Redesigning an antibody against the Big-1 domain of intimin

The surface this antibody covers is a patch of loop and strand, formed by the two ends of the target's sequence and mixing charged side chains with hydrophobic ones. The target is the Big-1 domain of intimin from Citrobacter freundii, and the binder is an antibody Fv. Every structure here is a computed model, and every outcome a prediction rather than a measurement.

Target: ITEIKVDKTIATADNKDTIEYTVKVMKGGNPISGQKVTFSKDFGTLNKTEATTDQNGYATVKLSSGTPGKAIVSAKVSEVNTEVKAATVEFF

Starting design: VH: QVQLQESGPGLVKPSQTLSLTCSFSGFSLSDKFSGSGWIRQPSGKGLEWLAHILGIGKKYYNPSLKSRLTISKDTSKNQVSLKITSVTAADTAVYFCAHNNLRRPIFDYWGQGTLVTVSS VL: DIQMTQSTSSLSASVGDRVTITCRASQSVKGLLNWYQQKPGKAVKLLIYYADNLQSGVPSRFSGSGSGTDYTLTISSLQQEDFATYFCQQSDVYPLTFGQGTKLEIK

Predicted complex (target, then binder):
Amino acid sequence: ITEIKVDKTIATADNKDTIEYTVKVMKGGNPISGQKVTFSKDFGTLNKTEATTDQNGYATVKLSSGTPGKAIVSAKVSEVNTEVKAATVEFF
Amino acid sequence: QVQLQESGPGLVKPSQTLSLTCSFSGFSLSDKFSGSGWIRQPSGKGLEWLAHILGIGKKYYNPSLKSRLTISKDTSKNQVSLKITSVTAADTAVYFCAHNNLRRPIFDYWGQGTLVTVSS
Amino acid sequence: DIQMTQSTSSLSASVGDRVTITCRASQSVKGLLNWYQQKPGKAVKLLIYYADNLQSGVPSRFSGSGSGTDYTLTISSLQQEDFATYFCQQSDVYPLTFGQGTKLEIK
């Protein structure tokens, strides 16, 4: 995992508005298809906690919340313990 | 078409309060995450972010100036204002207002800037 | 505070050249890096947001790339109207901070 990208950093705390997180999984400079990525959060609700990379090495999840607050989503590849943190986001 | 126009005093004496107003069209601060803010550029120098405010009323200030800055909005007039207290020659700059839109701290539309000189 | 460094303050080039301008952050900005164009007497113009997204109305000869701490703006075939000063800016951590600028001049 090189980086977790966000599509925005602020959303409404209405359980409908979402922030989309995208990871790309690379090995030796090549994208890895079919790789399971595990997502975690310290706040809010993820639509899923695992996603599988596509043919270009991308996996995505969405975060929402019904309560205002700040959140950090993290991702890791399966049994590799290297965890990457996304930018802090805020629900209002 | 988003448009922003800065209005300021041109000349301010040291120790006084600098007041700036940004008037805009093409967006509304009644939109929750539409916002406007201020960036300045001293002559021959880089850009410095000062503050911005969102339609929901959330305010963000540069901590290096935070005790001197007050940002406010008037949603009915489509205006955002900035005050800087206790000015010195170091506050001489071109002041820009800019739209901070779409839930991102990105300045996608800017005014042309207004020069403020702090001089005795 | 995140320091943004544009190692080249001035760059000379000719119309038709491929130009690359670099920006380095003092820590990862997680792809939240924007590029702006400034010309004297004109409003500053957003070119690229979040590292590699082209702003609407910006010519396709402009592109951005990078991740973590290292980002680049590329102009694939320089035009006369592209002579300007270019700034990077990070959106990851407050205070929002800008690079000092790279002035692109006619050779």

Numbering is sequential along each chain, with no antibody scheme. Binder residues are marked heavy or light; all others belong to the target. Each mutant is made from and compared with the parent sequence, the best design so far.

Q: Heavy Phe33 rests against Ile10, Ala11, Thr12 and Phe92, and heavy Lys58 against Phe92. What does heavy Phe33Thr/Lys58Phe do to predicted affinity?

A: Lowers it sharply. The mutant has no reliably modelled position on the target. Disturbing two neighbours of Phe92 at once may be too much.

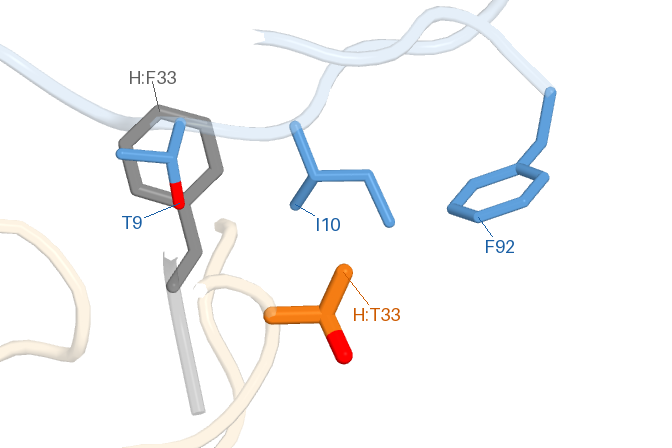
Heavy Phe33Thr, with the old binder overlaid on the new pose, shows the old side chain in gray, the new in orange, and target Thr9, Ile10 and Phe92 in blue. In every panel, a dashed line is a polar contact in that particular model; the discussion ignores those that don't recur across predictions.

Q: Heavy Lys32 grazes Thr12 and Phe92. Heavy Arg103 lies against the like-charged Lys8, pairs its backbone with Thr9 and Ile10, and forms a salt bridge with Asp17. In which direction does heavy Lys32Met/Arg103Trp push predicted binding?

A: Steeply downward, leaving the pose uncertain. Tryptophan cannot replace the salt bridge, a plausible cause, though the two mutations are not separated.

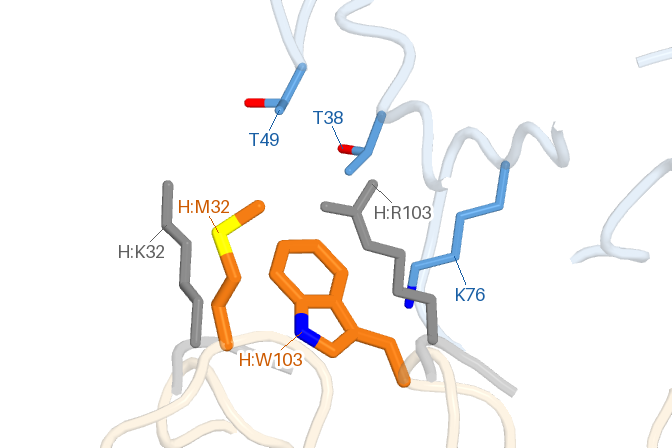
Heavy Lys32Met/Arg103Trp, old binder overlaid on the new pose, with target Thr38, Thr49 and Lys76.

Q: Heavy Lys58 contacts Phe92, and light Lys30 lies across Ala86 and Ala87. Is predicted binding worse or better with heavy Lys58Arg/light Lys30Gly?

A: Far worse, and no dependable complex emerges. Arginine preserves the charge, so suspicion leans toward glycine, which has no side chain to cover the alanines.

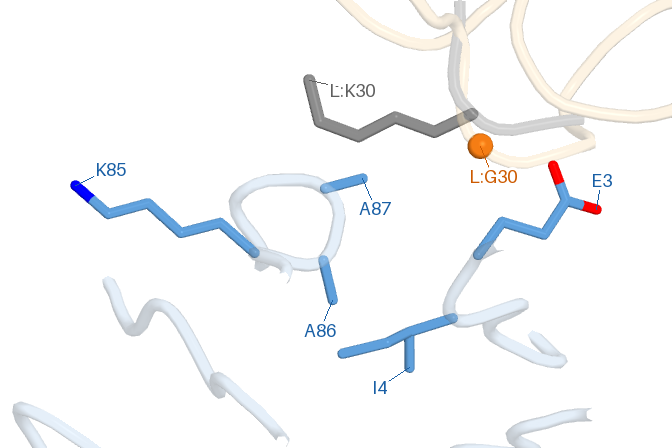
Light Lys30Gly with target Glu3, Ala86 and Ala87.

Q: Heavy Lys32 brushes Thr12 and Phe92, and heavy Pro105 just reaches Thr9. What verdict describes the predicted effect of heavy Lys32Arg/Pro105Ser on binding?

A: Improvement. This becomes the parent sequence. The arginine settles against Phe92, while the serine still only grazes Thr9. Arginine's longer reach could help, as could freeing the loop from proline.

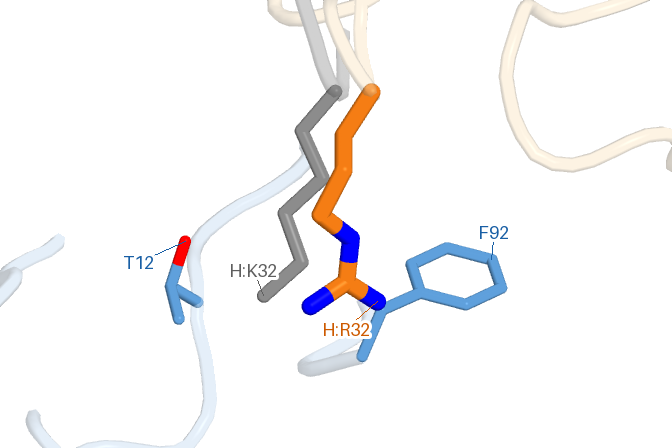
Heavy Lys32Arg with target Thr12 and Phe92.

Q: Light Lys30 covers Ala86 and Ala87. Relative to the parent sequence, is light Lys30Gln predicted to be a tighter or a looser binder?

A: Looser. Glutamine keeps both contacts and hydrogen-bonds to the Ala87 backbone, but heavy Arg32 slips off Phe92 and heavy Arg103 loses a hydrogen bond to Ile10. Lysine's charge may matter here, perhaps because Glu3 is nearby.

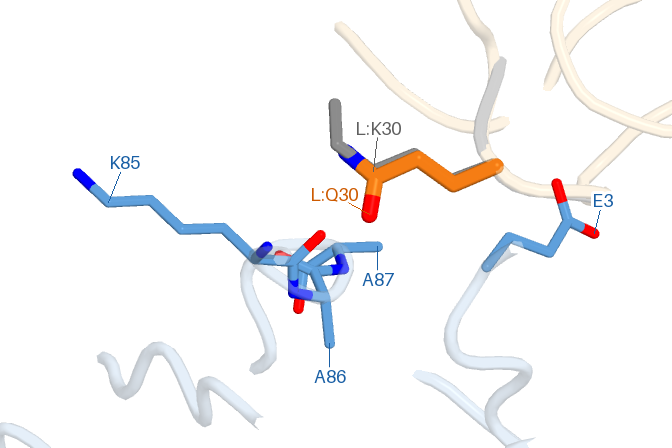
Light Lys30Gln with target Glu3, Ala86 and Ala87.

Q: Heavy Phe33 sits on Ile10, Ala11, Thr12 and Phe92, while light Tyr94 makes no lasting contact. How does predicted binding shift, if at all, with heavy Phe33Leu/light Tyr94Leu?

A: It hardly shifts, and the parent sequence stays. Heavy Leu33 only skims Ile10 and Thr12, but heavy Lys58 gains a salt bridge with Glu90 and light Leu32 meets Thr9. These gains may offset the lost packing.

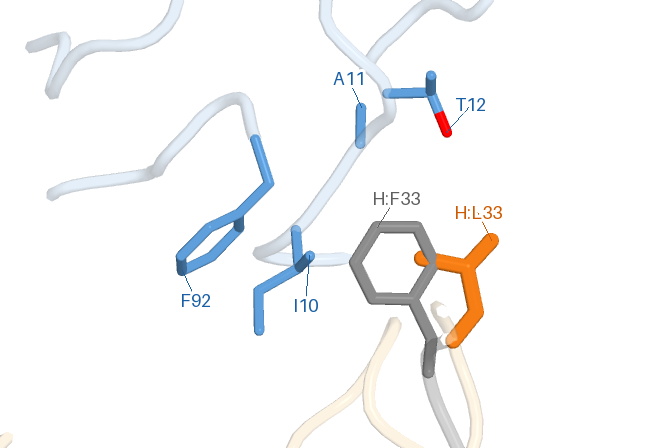
Heavy Phe33Leu with target Ile10, Ala11, Thr12 and Phe92.

Q: Heavy Arg32 leans on Phe92, light Gly31 grazes Glu3, and light Asp92 grazes Ala87. What does heavy Arg32Met/light Gly31Arg/light Asp92Ile do to predicted affinity?

A: Lowers it greatly, with no trustworthy pose to inspect. Arginine in place of glycine might crowd the interface, but all three mutations alter charge and any could contribute.

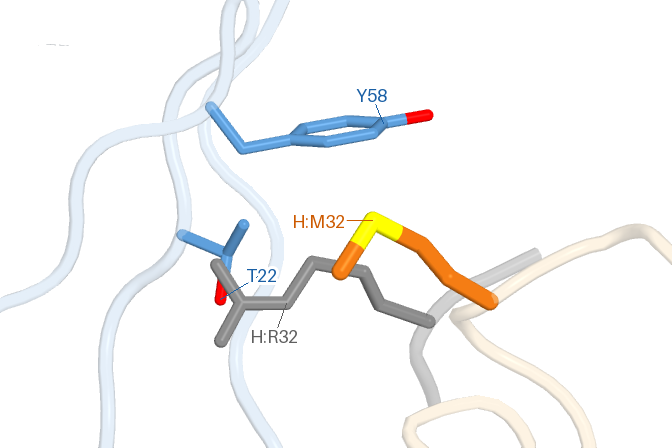
Heavy Arg32Met, old binder overlaid on the new pose, with target Thr22 and Tyr58.

Q: Heavy Arg103 engages Lys8, Thr9, Ile10 and Asp17, and light Tyr50 rests on Asp7. Which way does heavy Arg103Leu/light Tyr50Thr push predicted binding?

A: Far downward, and the binder's placement is uncertain. Leucine, like tryptophan, cannot pair with Asp17, although losing the tyrosine ring may also hurt.

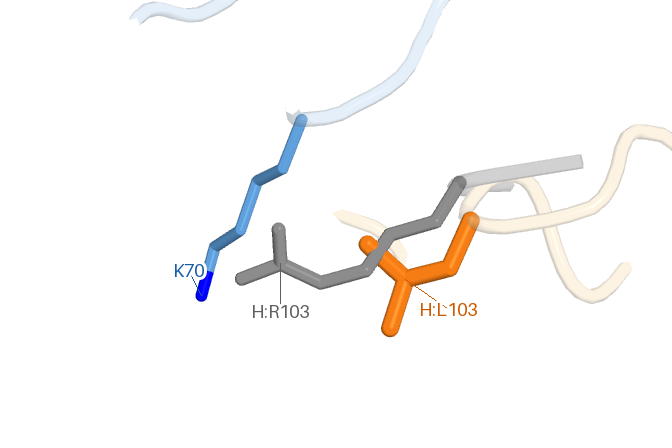
Heavy Arg103Leu, old binder overlaid on the new pose, with target Lys70.

Q: Heavy Arg32 contacts Phe92, and heavy Leu102 lightly touches Thr9 and Ile10. Is predicted binding worse or better with heavy Arg32Lys/Leu102Ala?

A: Better, and both mutations carry forward. The restored lysine only brushes Thr12, and the alanine Ile10, so the contacts do not explain the gain. A smaller neighbour may let heavy Arg103 settle more easily.

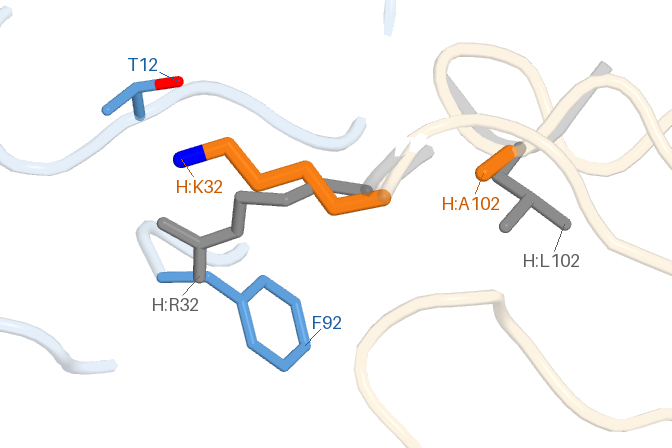
Heavy Arg32Lys/Leu102Ala with target Thr12 and Phe92.

Q: Heavy Lys58 now just reaches Phe92, and light Lys30 still covers Ala86 and Ala87. What is the predicted binding consequence of heavy Lys58Glu/light Lys30Tyr?

A: Decline. Tyrosine keeps the alanine contacts, but glutamate finds no stable partner, and the light Gly68 backbone loses its hydrogen bond to Glu3. Removing either positive charge could be responsible.

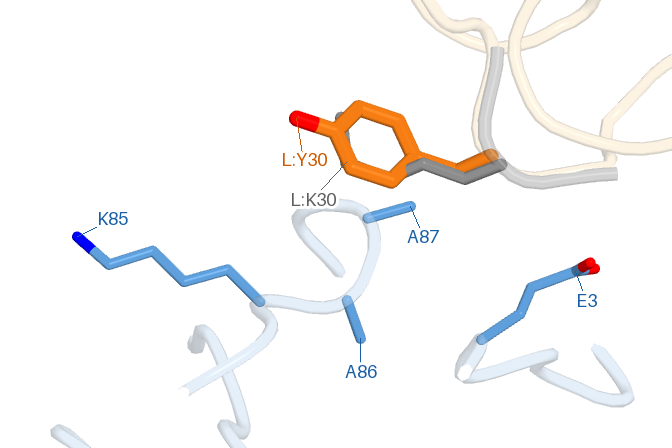
Light Lys30Tyr with target Glu3, Ala86 and Ala87.

Q: Light Gly31 hydrogen-bonds to Glu3 through its backbone. Is light Gly31Ser predicted to bind more tightly or more loosely than the parent sequence?

A: More tightly, so it is kept. Serine hydrogen-bonds to Glu3 and nestles against Lys5. This lone mutation earns the credit, probably because a small polar side chain adds contact without crowding.

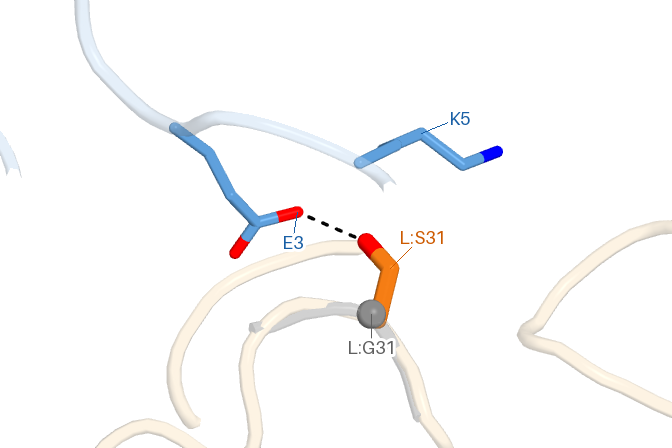
Light Gly31Ser with target Glu3 and Lys5.

Q: Heavy Ile56 presses on Phe92, and light Tyr50 on Asp7. How does predicted binding shift, if at all, with heavy Ile56Met/light Tyr50Glu?

A: It shifts downward. Methionine still meets Phe92, but glutamate contacts Lys5 instead of Asp7, and heavy Arg103 loses backbone hydrogen bonds to Thr9 and Ile10. Repulsion between the glutamate and Asp7 may nudge the interface out of alignment.

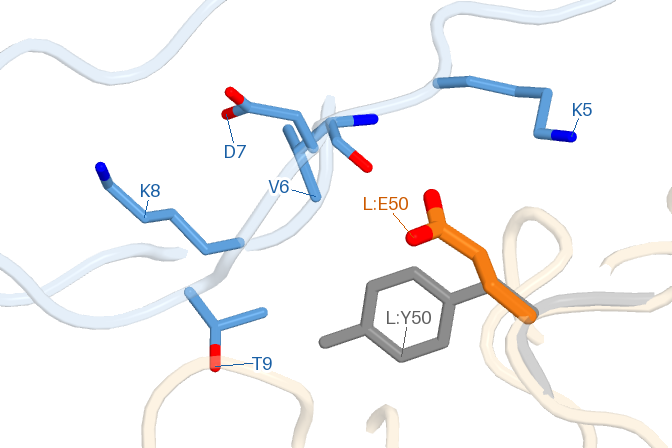
Light Tyr50Glu with target Lys5 through Thr9.

Q: Light Ser31 engages Glu3 and Lys5, and light Tyr50 lies against Asp7. What does light Ser31Tyr/Tyr50Asp do to predicted affinity?

A: Lowers it. The new tyrosine spreads over Glu3, Ile4 and Lys5 without serine's hydrogen bond, and the aspartate's backbone bonds to Lys5. Heavy Arg103 again loses bonds to Thr9 and Ile10, which suggests an acid near Asp7 is disruptive, though the added bulk may share the blame.

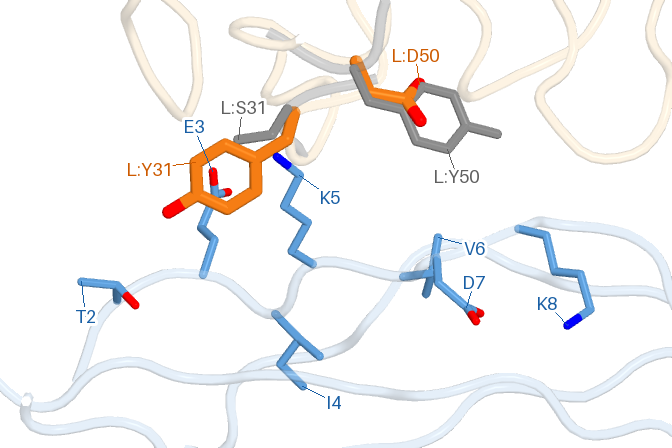
Light Ser31Tyr/Tyr50Asp with target Glu3, Ile4, Lys5 and Asp7.

Q: Heavy Lys32 skims Thr12 and Phe92, heavy Ser34 has no regular contact, and heavy Leu54 grazes Ile10. In which direction does heavy Lys32Arg/Ser34Val/Leu54Ile push predicted binding?

A: Slightly upward, and all three join the parent sequence. Arginine hydrogen-bonds to the Phe92 backbone, while valine and isoleucine make no lasting contact. The bond may help, but so might subtle changes in loop shape.

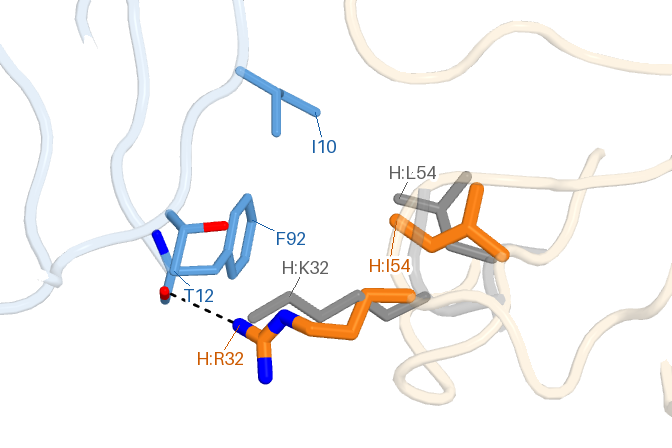
Heavy Lys32Arg/Leu54Ile with target Ile10, Thr12 and Phe92.

Q: Light Lys30 rests on Ala86 and Ala87, and light Asp92 brushes Ala87. Is predicted binding worse or better with light Lys30Tyr/Asp92Thr?

A: Worse. Tyrosine covers the alanines, and threonine has no consistent contact. Light Ser31, light Leu32 and light Tyr50 lose their packing against Lys5, Val6 and Asp7, so the light chain may sit less snugly.

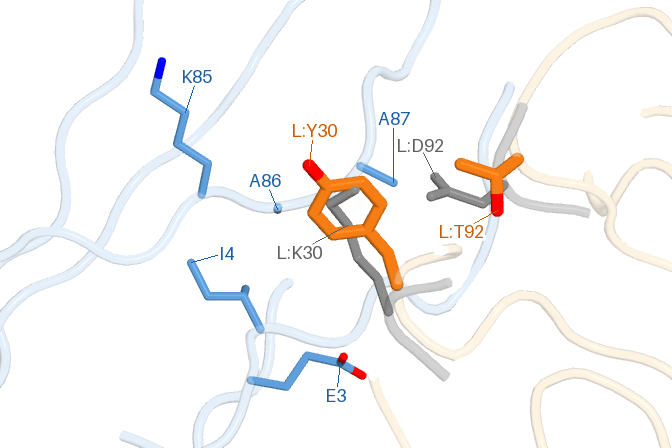
Light Lys30Tyr/Asp92Thr with target Glu3, Ala86 and Ala87.

Q: Heavy Arg32 bonds to the Phe92 backbone, and heavy Ser105 grazes Thr9. Which word sums up predicted binding with heavy Arg32Lys/Ser105Arg?

A: Decline. Lysine keeps the bond and the new arginine presses on Thr9, but heavy Arg103 loses its backbone pairing with Ile10. Since earlier parent sequences tolerate heavy Lys32, the bulky heavy Arg105 is the likelier cause.

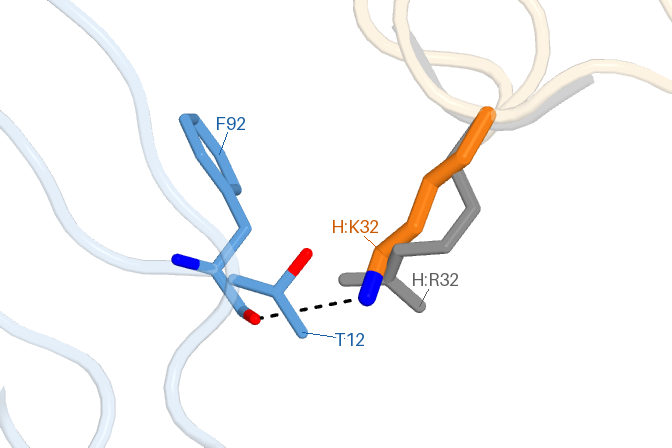
Heavy Arg32Lys with target Thr12 and Phe92.

Q: Heavy Lys58 lies against Phe92, and light Tyr50 against Asp7. Is heavy Lys58Trp/light Tyr50Asp predicted to be a tighter or a looser binder than the parent sequence?

A: Far looser, with no reliable pose. An acid near Asp7 is again suspect, and tryptophan may crowd Phe92.

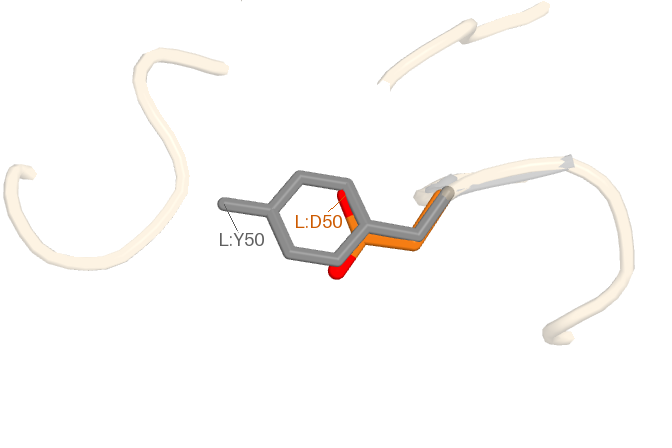
Light Tyr50Asp, old binder overlaid on the new pose, with no target residue close enough to draw.

The best design carries heavy Lys32Arg/Ser34Val/Leu54Ile/Leu102Ala/Pro105Ser and light Gly31Ser. It is predicted to bind far better than the start, with a confidently modelled interface.

Final design: VH: QVQLQESGPGLVKPSQTLSLTCSFSGFSLSDRFVGSGWIRQPSGKGLEWLAHIIGIGKKYYNPSLKSRLTISKDTSKNQVSLKITSVTAADTAVYFCAHNNARRSIFDYWGQGTLVTVSS VL: DIQMTQSTSSLSASVGDRVTITCRASQSVKSLLNWYQQKPGKAVKLLIYYADNLQSGVPSRFSGSGSGTDYTLTISSLQQEDFATYFCQQSDVYPLTFGQGTKLEIK

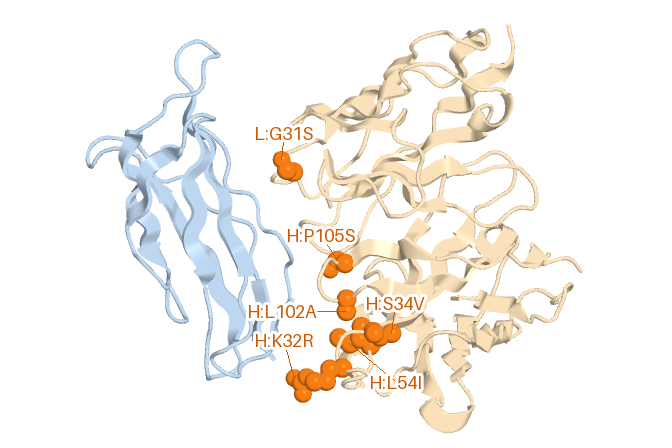
The final complex, with the target pale blue, the binder pale orange, and side chains that differ from the start as orange spheres.

What does this target want? At the centre, the predictions favor arginine at heavy 103, bridging to Asp17 while its backbone pairs with Thr9 and Ile10, supported by heavy Arg104 on Asp7 and Lys8. Small residues at heavy 102 and 105 appear to suit this arrangement. Around Phe92, the best design packs heavy Phe33, heavy Ile56 and heavy Lys58, with heavy Arg32 alongside. Lysine at heavy 32 also serves, and leucine at heavy 33 is tolerated in one paired mutant.

Across the rest of the patch, the predictions favor light Lys30 over Ala86 and Ala87, a small hydrogen-bonding serine at light 31 beside Glu3, and light Tyr50 against Asp7. Light Asp52 adds a salt bridge to Lys5. They disfavor acids at light 50, bulk at light 31 or heavy 105, and replacing heavy Arg103, heavy Lys58 or light Lys30, although only the last of these is tested alone. Above all, they favor keeping the central backbone hydrogen bonds, since new contacts elsewhere often fail to make up for their loss.